The target is an ESAT-6-like protein from an unclassified Paenibacillus, possibly a single domain of a longer chain. Proteins of this family are small and helical, and many are exported by bacteria through a dedicated secretion system.

Target sequence: MATSSEVYDAANQLDRIAGRLQQEADAFNRKRGSIVSAVKDLGDMSVDNDWSKAYSSMRSLVSELNKAVQNARRYGDQLLSQEQAQRRQRA

The site is broad and lies almost entirely on helices, with only A2 and D44 in loops. Much of it is greasy: A10, L14, I17, L21, A27, F28, I35, A38, V39, L61 and L65 all belong to it, along with the aromatic W51 and Y75. Charged residues are scattered among them, including E6, R20, E24, K31, D50 and E64. A binder here needs plenty of apolar surface, plus polar groups where the charges sit.

The binder is a minibinder of 86 residues, with three helices and a tail that ends in a loop.

Starting binder sequence: DDDDDSEEIFKELKKEFDEILKKMLKYLKEYKEVKKEIIRIIDNSSDDDDDDSEIKEEFKKQSKEQIKDVKKHLTVIKLLQFPIFS

Predicted structure:
Amino acid sequence: MATSSEVYDAANQLDRIAGRLQQEADAFNRKRGSIVSAVKDLGDMSVDNDWSKAYSSMRSLVSELNKAVQNARRYGDQLLSQEQAQRRQRA
Amino acid sequence: DDDDDSEEIFKELKKEFDEILKKMLKYLKEYKEVKKEIIRIIDNSSDDDDDDSEIKEEFKKQSKEQIKDVKKHLTVIKLLQFPIFS
Repeated sequence: MATSSEVYDAANQLDRIAGRLQQEADAFNRKRGSIVSAVKDLGDMSVDNDWSKAYSSMRSLVSELNKAVQNARRYGDQLLSQEQAQRRQRA
Repeated sequence: DDDDDSEEIFKELKKEFDEILKKMLKYLKEYKEVKKEIIRIIDNSSDDDDDDSEIKEEFKKQSKEQIKDVKKHLTVIKLLQFPIFS
């Protein structure tokens, strides 16, 4: 039922999602200076520190998504090898 | 007495922040759906291979850790909203 093409398509969808999440993480990080400036009384420890933690967590999330893309592509490679062996039998 | 200018800038930043959160949650939902599809593909193509079990286990771990990290991000972001929003 499954083909290497289907797995590669799913891996490509994961890759696009990872890229979009990276873009949102970068947009989030660009707001750090503006937020700290807007909250003058709180900008030292609570806001800046929490912003840094959130950004770090977003980067970790994107890293995990990229690992999932690699794993899916490895599985696609395995299916491709099986498909090539089946083609030789039928030829 | 120039609090109005700061408040307006803060409202704009909060609005942009809320949009970022909304998009992240949307993309995480799409991610989970694609991961479920990959697991289904593996199950349908599985010939009881040990290598397929390892790949499946990795995808299952990723789903659990990703959800945990998302909840962590949401908790930190909620804390940012509360101190800023006064």

Helix 1 does much of the work, running from L13 near the target's S34 and I35 to S45 near A2 and Y75. Helices 2 and 3 and the tail cover the rest. All of this is computed, not measured: the structures are predicted, and a model's scoring of them decides each round. Every round changes the incumbent, the best design so far.

Round one is E58P, in helix 2. With this change, the binder may well bind the target less avidly, so the incumbent stays. E58 makes a hydrogen bond to the target's N71. The model can't place P58 with any confidence, and proline's side chain has no polar group to offer N71, which probably counts against it.

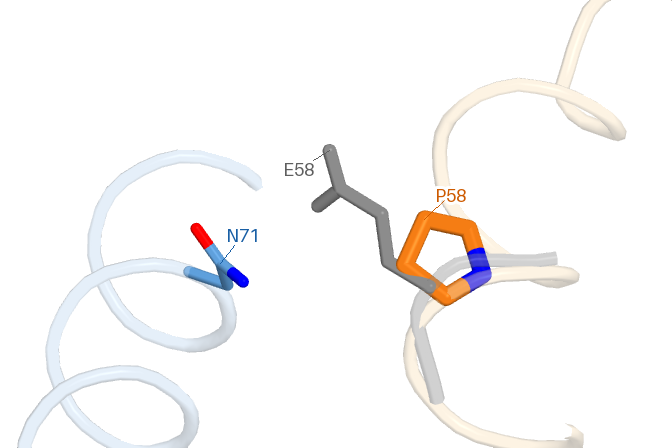
E58P in close-up, with the old side chain in gray, the new one in orange and the target's N71 in blue. Each close-up shows one of several predicted models, with close polar atoms joined by dashes; a bond that most other predictions lack is treated as absent in the text.

Round two is I55L, also in helix 2. Following it, the complex with the target is predicted to be far more stable, and I55L joins the incumbent. Both side chains rest against the target's Y75. Elsewhere, the binder's S45 loses touch with A2 and its I84 with V47. Isoleucine and leucine are equally greasy and differ only in shape, so the contacts don't account for so large a gain.

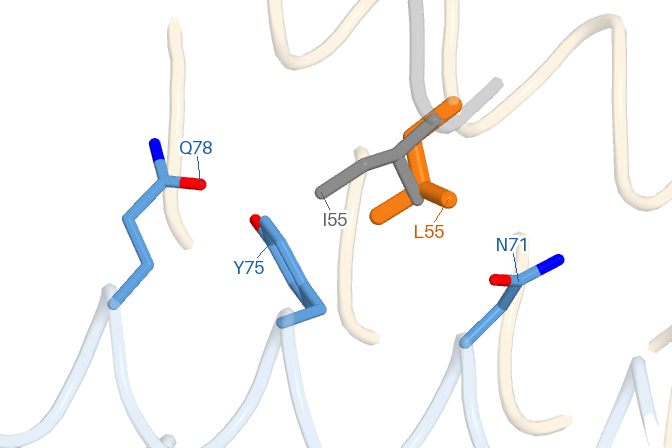
I55L in close-up, with N71, Y75 and Q78 of the target.

Round three turns to helix 3. H73D in the binder is predicted to weaken binding to the target greatly, and it is dropped. H73 sits against the target's S57. D73 instead meets I17 and forms a salt bridge with R20, but the whole binder shifts in the process. V34, I41 and F59 of the binder each lose a contact, with A10, E6 and N71 in turn. The new charge pair seems not to repay that disruption.

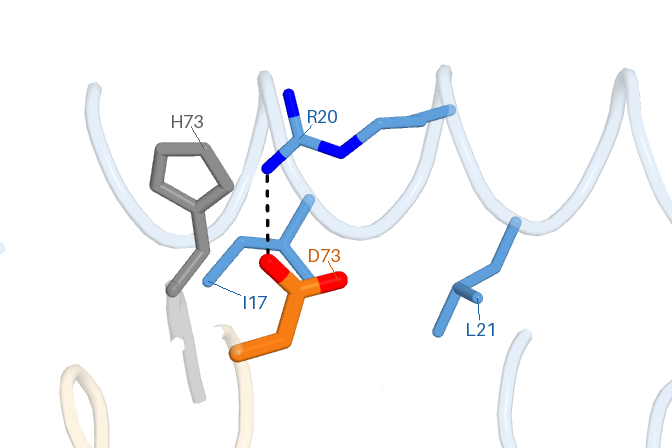
H73D in close-up, the old binder laid onto the new pose, with I17, R20 and L21 of the target.

Round four pairs Q62Y, in a loop, with H73Q, in helix 3. With Q62Y/H73Q, the binder may well bind the target much less avidly, so the incumbent is unchanged. Q62 only grazes the target's N71, while H73 lies against S57. Neither replacement settles into a position the model trusts. The contact at S57 is no longer assured, but the pair can't be split into separate effects.

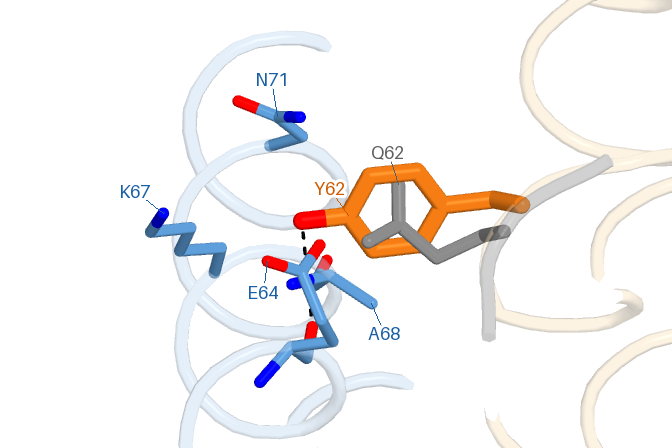
Q62Y in close-up, with E64, K67, A68 and N71 of the target.

Round five pairs F10D with S45T, towards opposite ends of helix 1. Following F10D/S45T, the complex with the target is predicted to be far less stable, and neither change is kept. F10 nestles against the target's V39 and L42, whereas D10 finds no lasting contact. S45 touches T3 and hydrogen-bonds to Y75, whereas T45 merely brushes A2, Y75 and L79. A charged aspartate suits greasy neighbours poorly, which may be part of the problem, though the round doesn't show how much each change costs.

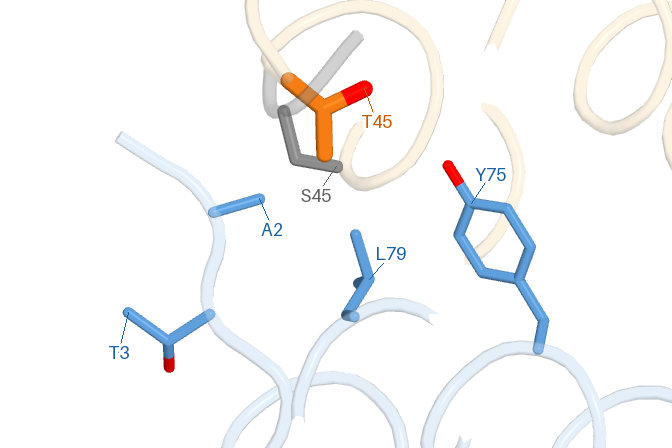
S45T in close-up, with A2, T3, Y75 and L79 of the target.

Round six returns to position 55 in helix 2. L55Y in the binder is predicted to weaken binding to the target, and L55 stays. The leucine rests against the target's Y75. The tyrosine does too, and adds both packing and a hydrogen bond at Q78. On contacts alone it looks like the richer choice. Its much larger side chain may fit less comfortably here, but the contacts don't show why it loses.

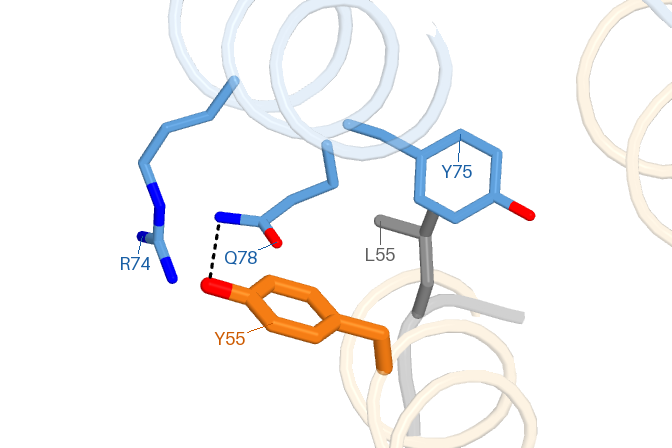
L55Y in close-up, the old binder laid onto the new pose, with R74, Y75 and Q78 of the target.

Round seven is Y27M, midway along helix 1. With it, the binder may well bind the target much less avidly, so Y27 remains. Both side chains lie against the target's R20, L21 and E24, and nearby the binder's M24 loses its contact with E24. Methionine has no polar group to offer the charged R20 and E24, a likely drawback at this spot.

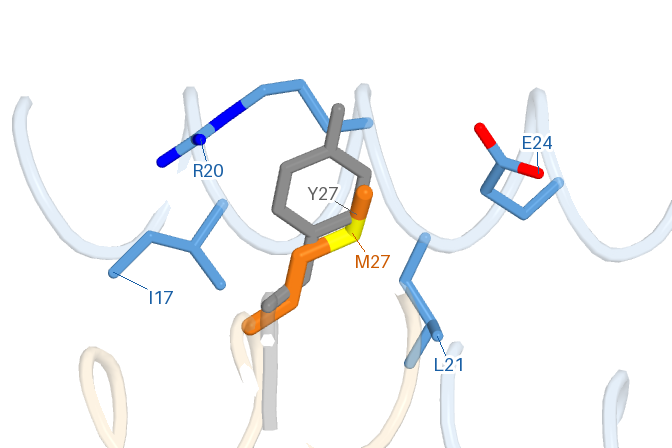
Y27M in close-up, with I17, R20, L21 and E24 of the target.

Round eight tries Y27H at the same position. Following it, the complex with the target is predicted to be less stable, and the incumbent holds. H27 still touches R20 and L21 but lets go of E24. Neighbours on the binder pick up contacts, L28 with L21 and L61, and Y31 with I17. Histidine is polar but usually uncharged, so it probably gives R20 no firm partner.

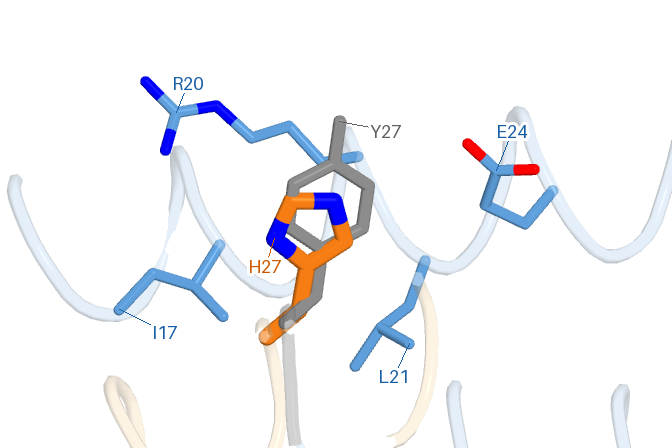
Y27H in close-up, with I17, R20, L21 and E24 of the target.

Round nine moves one and a half to two turns back along helix 1. I20L in the binder is predicted to weaken binding to the target greatly, and I20 is retained. I20 sits against the target's A27 and F28. L20 keeps F28, leaves A27 and reaches E24 and M58. The binder's K23 gains a salt bridge with E24 and its L28 a contact with L61, while M24 and Y27 both lose E24. The two side chains match in size and greasiness, so shape is the likeliest difference.

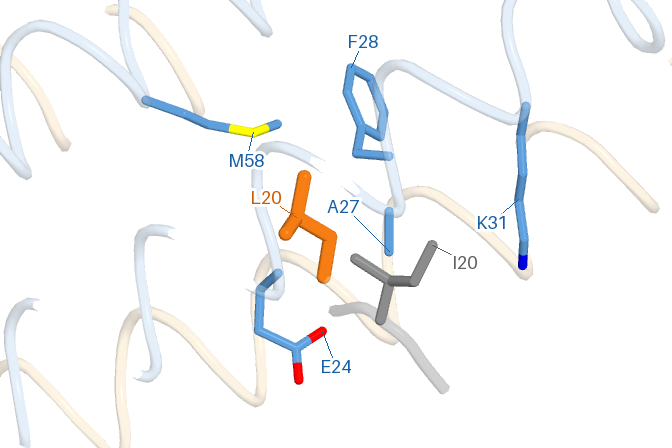
I20L in close-up, with E24, A27, F28, K31 and M58 of the target.

Round ten pairs M24F, in helix 1, with S63V, in a loop. With M24F/S63V, the binder may well bind the target much less avidly, so both are set aside. M24 touches the target's L21, E24 and M58, while S63 has no lasting contact. The model is unsure where either new side chain goes. The bulkier, stiffer phenylalanine may not fit where methionine does, but the round can't separate the two changes.

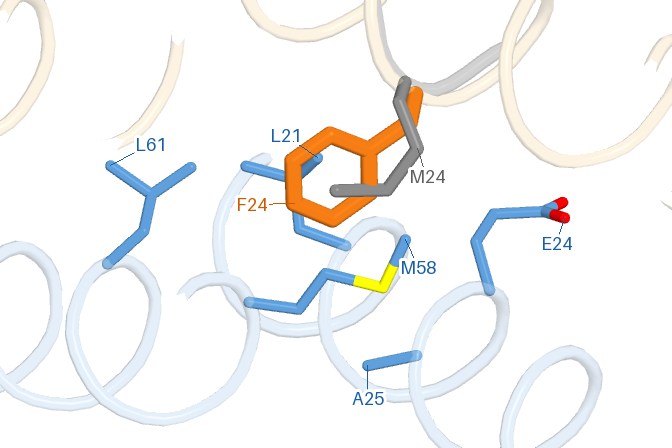
M24F in close-up, with L21, E24, A25, M58 and L61 of the target.

Round eleven is F85L, in the tail. Following it, the complex with the target is predicted to be less stable, and F85 stays. Neither side chain keeps a steady contact with the target. The binder's Y31 even gains I17, and its I84 gains V47. Nothing in the contacts explains the loss.

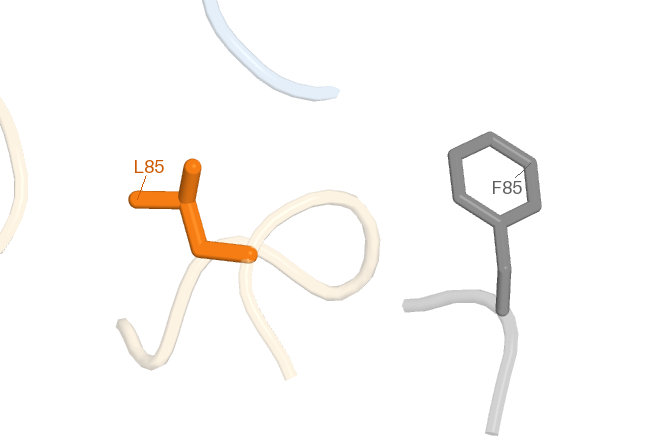
F85L in close-up, the old binder laid onto the new pose, with no target residue near enough to be drawn.

Round twelve puts a smaller side chain at the same place. F85V in the binder is predicted to weaken binding to the target greatly, and the incumbent stands. Again position 85 makes no lasting contact before or after. Other binder residues gain some: I9 meets A38, and L28 meets L21 and L61. The contacts offer no reason for this result either.

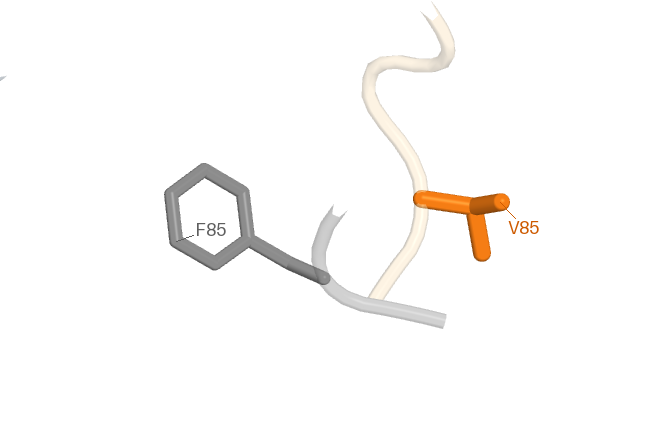
F85V in close-up, the old binder laid onto the new pose, with no target residue near enough to be drawn.

Round thirteen keeps an aromatic ring there, with F85Y. With this change, the binder may well bind the target much less avidly, so F85 is kept once more. Y85 just grazes the target's L42 and D44. The binder's Y31 gains I17, while its I20 loses A27. The tyrosine differs from phenylalanine only by a hydroxyl, and the contacts don't reveal why that should cost so much.

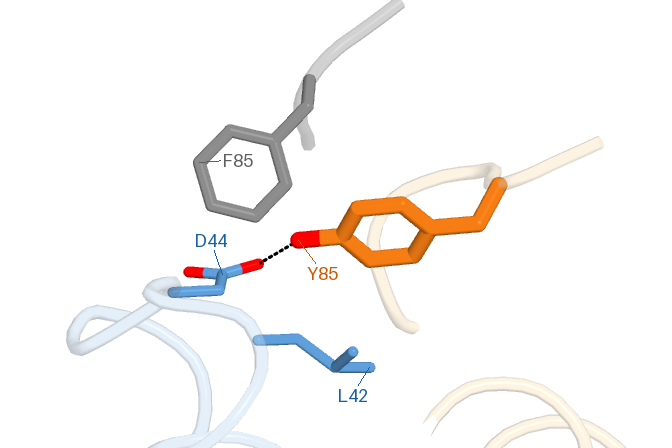
F85Y in close-up, the old binder laid onto the new pose, with L42 and D44 of the target.

Round fourteen is L80Y, also in the tail. Following it, the complex with the target is predicted to be more stable, and L80Y joins the incumbent. L80 only lies against the target's D50. Y80 touches V47 as well as D50, and its side chain hydrogen-bonds to D50 and to the backbone of S46. The binder's V76 also comes to rest on D50. Tyrosine combines a greasy ring with a polar hydroxyl, which plausibly suits this mixed patch.

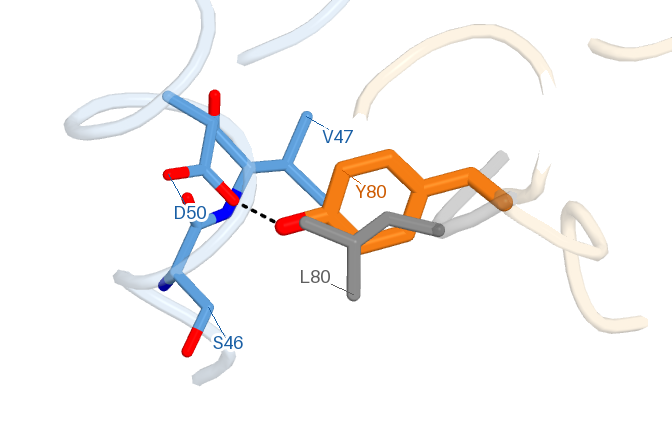
L80Y in close-up, with S46, V47 and D50 of the target.

Round fifteen pairs M24V, in helix 1, with I77L, in helix 3. M24V/I77L in the binder is predicted to weaken binding to the target greatly, and neither is carried forward. V24 holds on to L21 but not to E24 or M58. I77 sits against F28, D50 and W51, while L77 lands on A54, S57 and M58 as the binder shifts. F10, L13 and I20 lose contacts with A38, S34 and A27, and gains by L28, L55 and Q66 don't seem to make up for them. The blame can't be divided between the two changes.

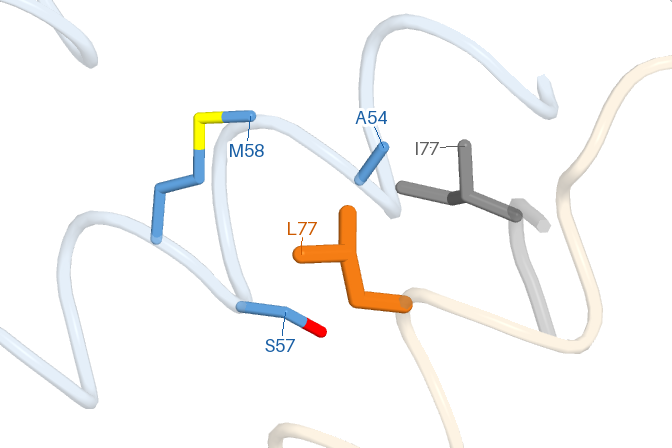
I77L in close-up, the old binder laid onto the new pose, with A54, S57 and M58 of the target.

Round sixteen pairs M24V with Y27D, both in helix 1. With M24V/Y27D, the binder may well bind the target more avidly, and the pair enters the incumbent. V24 now touches only E24. D27 stays against R20 and L21 and forms a salt bridge with R20, though it also sits close to E24, which carries the same negative charge. Elsewhere the binder's F59 gains A68, F82 gains V39, and L74 trades M58 for F28. The new charge pair with R20 is a plausible source of the gain, but no round tests either change alone.

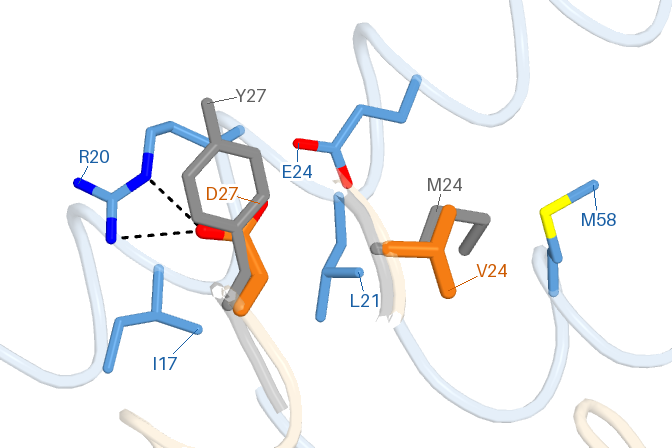
M24V/Y27D in close-up, with I17, R20, L21, E24 and M58 of the target.

Round seventeen is D27W, at the position just altered. Following it, the complex with the target is predicted to be far less stable, so D27 stays. The model finds no dependable position for the tryptophan. The swap removes the negative charge that pairs with the target's R20 and brings in a large, mostly greasy side chain, which probably explains at least part of the loss.

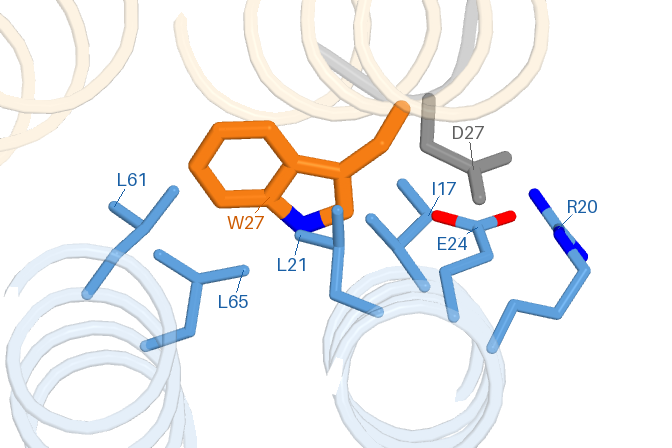
D27W in close-up, the variant laid onto the earlier design's pose, with I17, R20, L21, E24, L61 and L65 of the target.

Round eighteen pairs I41R with I42F, near the end of helix 1. I41R/I42F in the binder is predicted to weaken binding to the target greatly, and both isoleucines remain. I41 lies against the target's E6 and V7, and I42 against Y75. Neither new side chain has a position the model stands behind. An arginine could in principle pair with E6, but no such contact can be relied on here, and the two changes can't be told apart.

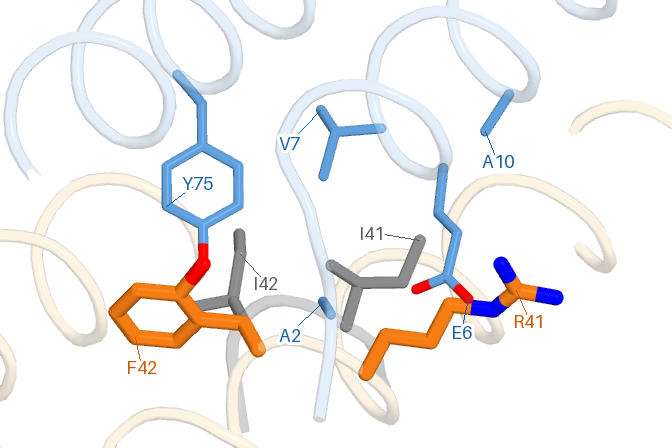
I41R/I42F in close-up, with A2, E6, V7, A10 and Y75 of the target.

Round nineteen pairs V70A, in helix 3, with Y80F, in the tail. With V70A/Y80F, the binder may well bind the target much less avidly, and the incumbent stands. V70 touches S57, M58 and L61, but the smaller A70 keeps only L61. Y80 hydrogen-bonds to S46 and D50, while F80 has no hydroxyl to do so and keeps only V47. The binder's Q62 and Q66 lose contacts too. Lost packing and lost hydrogen bonds both look costly, in shares the round leaves open.

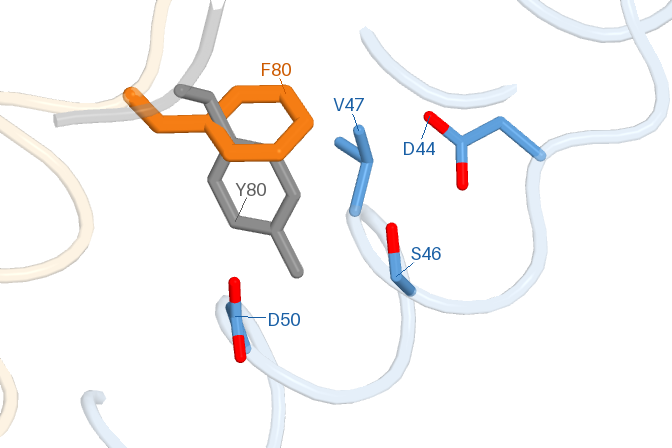
Y80F in close-up, with D44, S46, V47 and D50 of the target.

The best design overall is therefore the starting binder with I55L, L80Y, M24V and Y27D. It is predicted to bind far better than the start, with an interface the model is confident about.

Final binder sequence: DDDDDSEEIFKELKKEFDEILKKVLKDLKEYKEVKKEIIRIIDNSSDDDDDDSELKEEFKKQSKEQIKDVKKHLTVIKLYQFPIFS

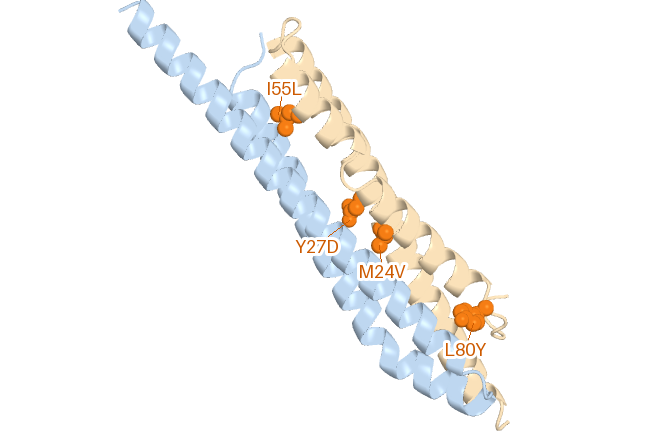
The whole final complex, target in pale blue and binder in pale orange, with the side chains that differ from the start shown as orange spheres.

What does this target want from a binder? The predictions favor a long, greasy first helix. F10, L13, F17, I20, Y31, V34, I38, I41 and I42 line up along the target's apolar strip, from V39 and I35 down to V7 and Y75. I20 is best left alone, since even leucine is predicted to do much worse. F10, I41 and I42 also look worth keeping, though they were changed only alongside other residues.

Charge belongs where the target can answer it. At position 27, beside R20, methionine, histidine and tryptophan all lose, while aspartate sits in the best design. That favors a negative side chain, with the caution that it arrived together with M24V. V24 itself appears in one losing pair and one winning pair, so its own value is unclear. E16, facing K31, and E30, facing R20, follow the same logic but were never varied.

In helix 2, position 55 favors leucine over isoleucine or tyrosine against Y75, and E58 is better kept than replaced by proline. In helix 3, H73 does better than aspartate, and probably better than glutamine, which was tried only with Q62Y. V70 and I77 were changed only in losing pairs, so keeping them is the cautious choice.

In the tail, position 80 favors tyrosine, which can both pack and hydrogen-bond near S46 and D50. Leucine is predicted to do worse, and so is phenylalanine, though that was tested only with V70A. F85 should stay too: leucine, valine and tyrosine all lose there, for reasons the contacts don't show. The main things to avoid are greasy replacements beside R20, changes that make the whole binder shift, and the assumption that an extra contact always means a better predicted binder.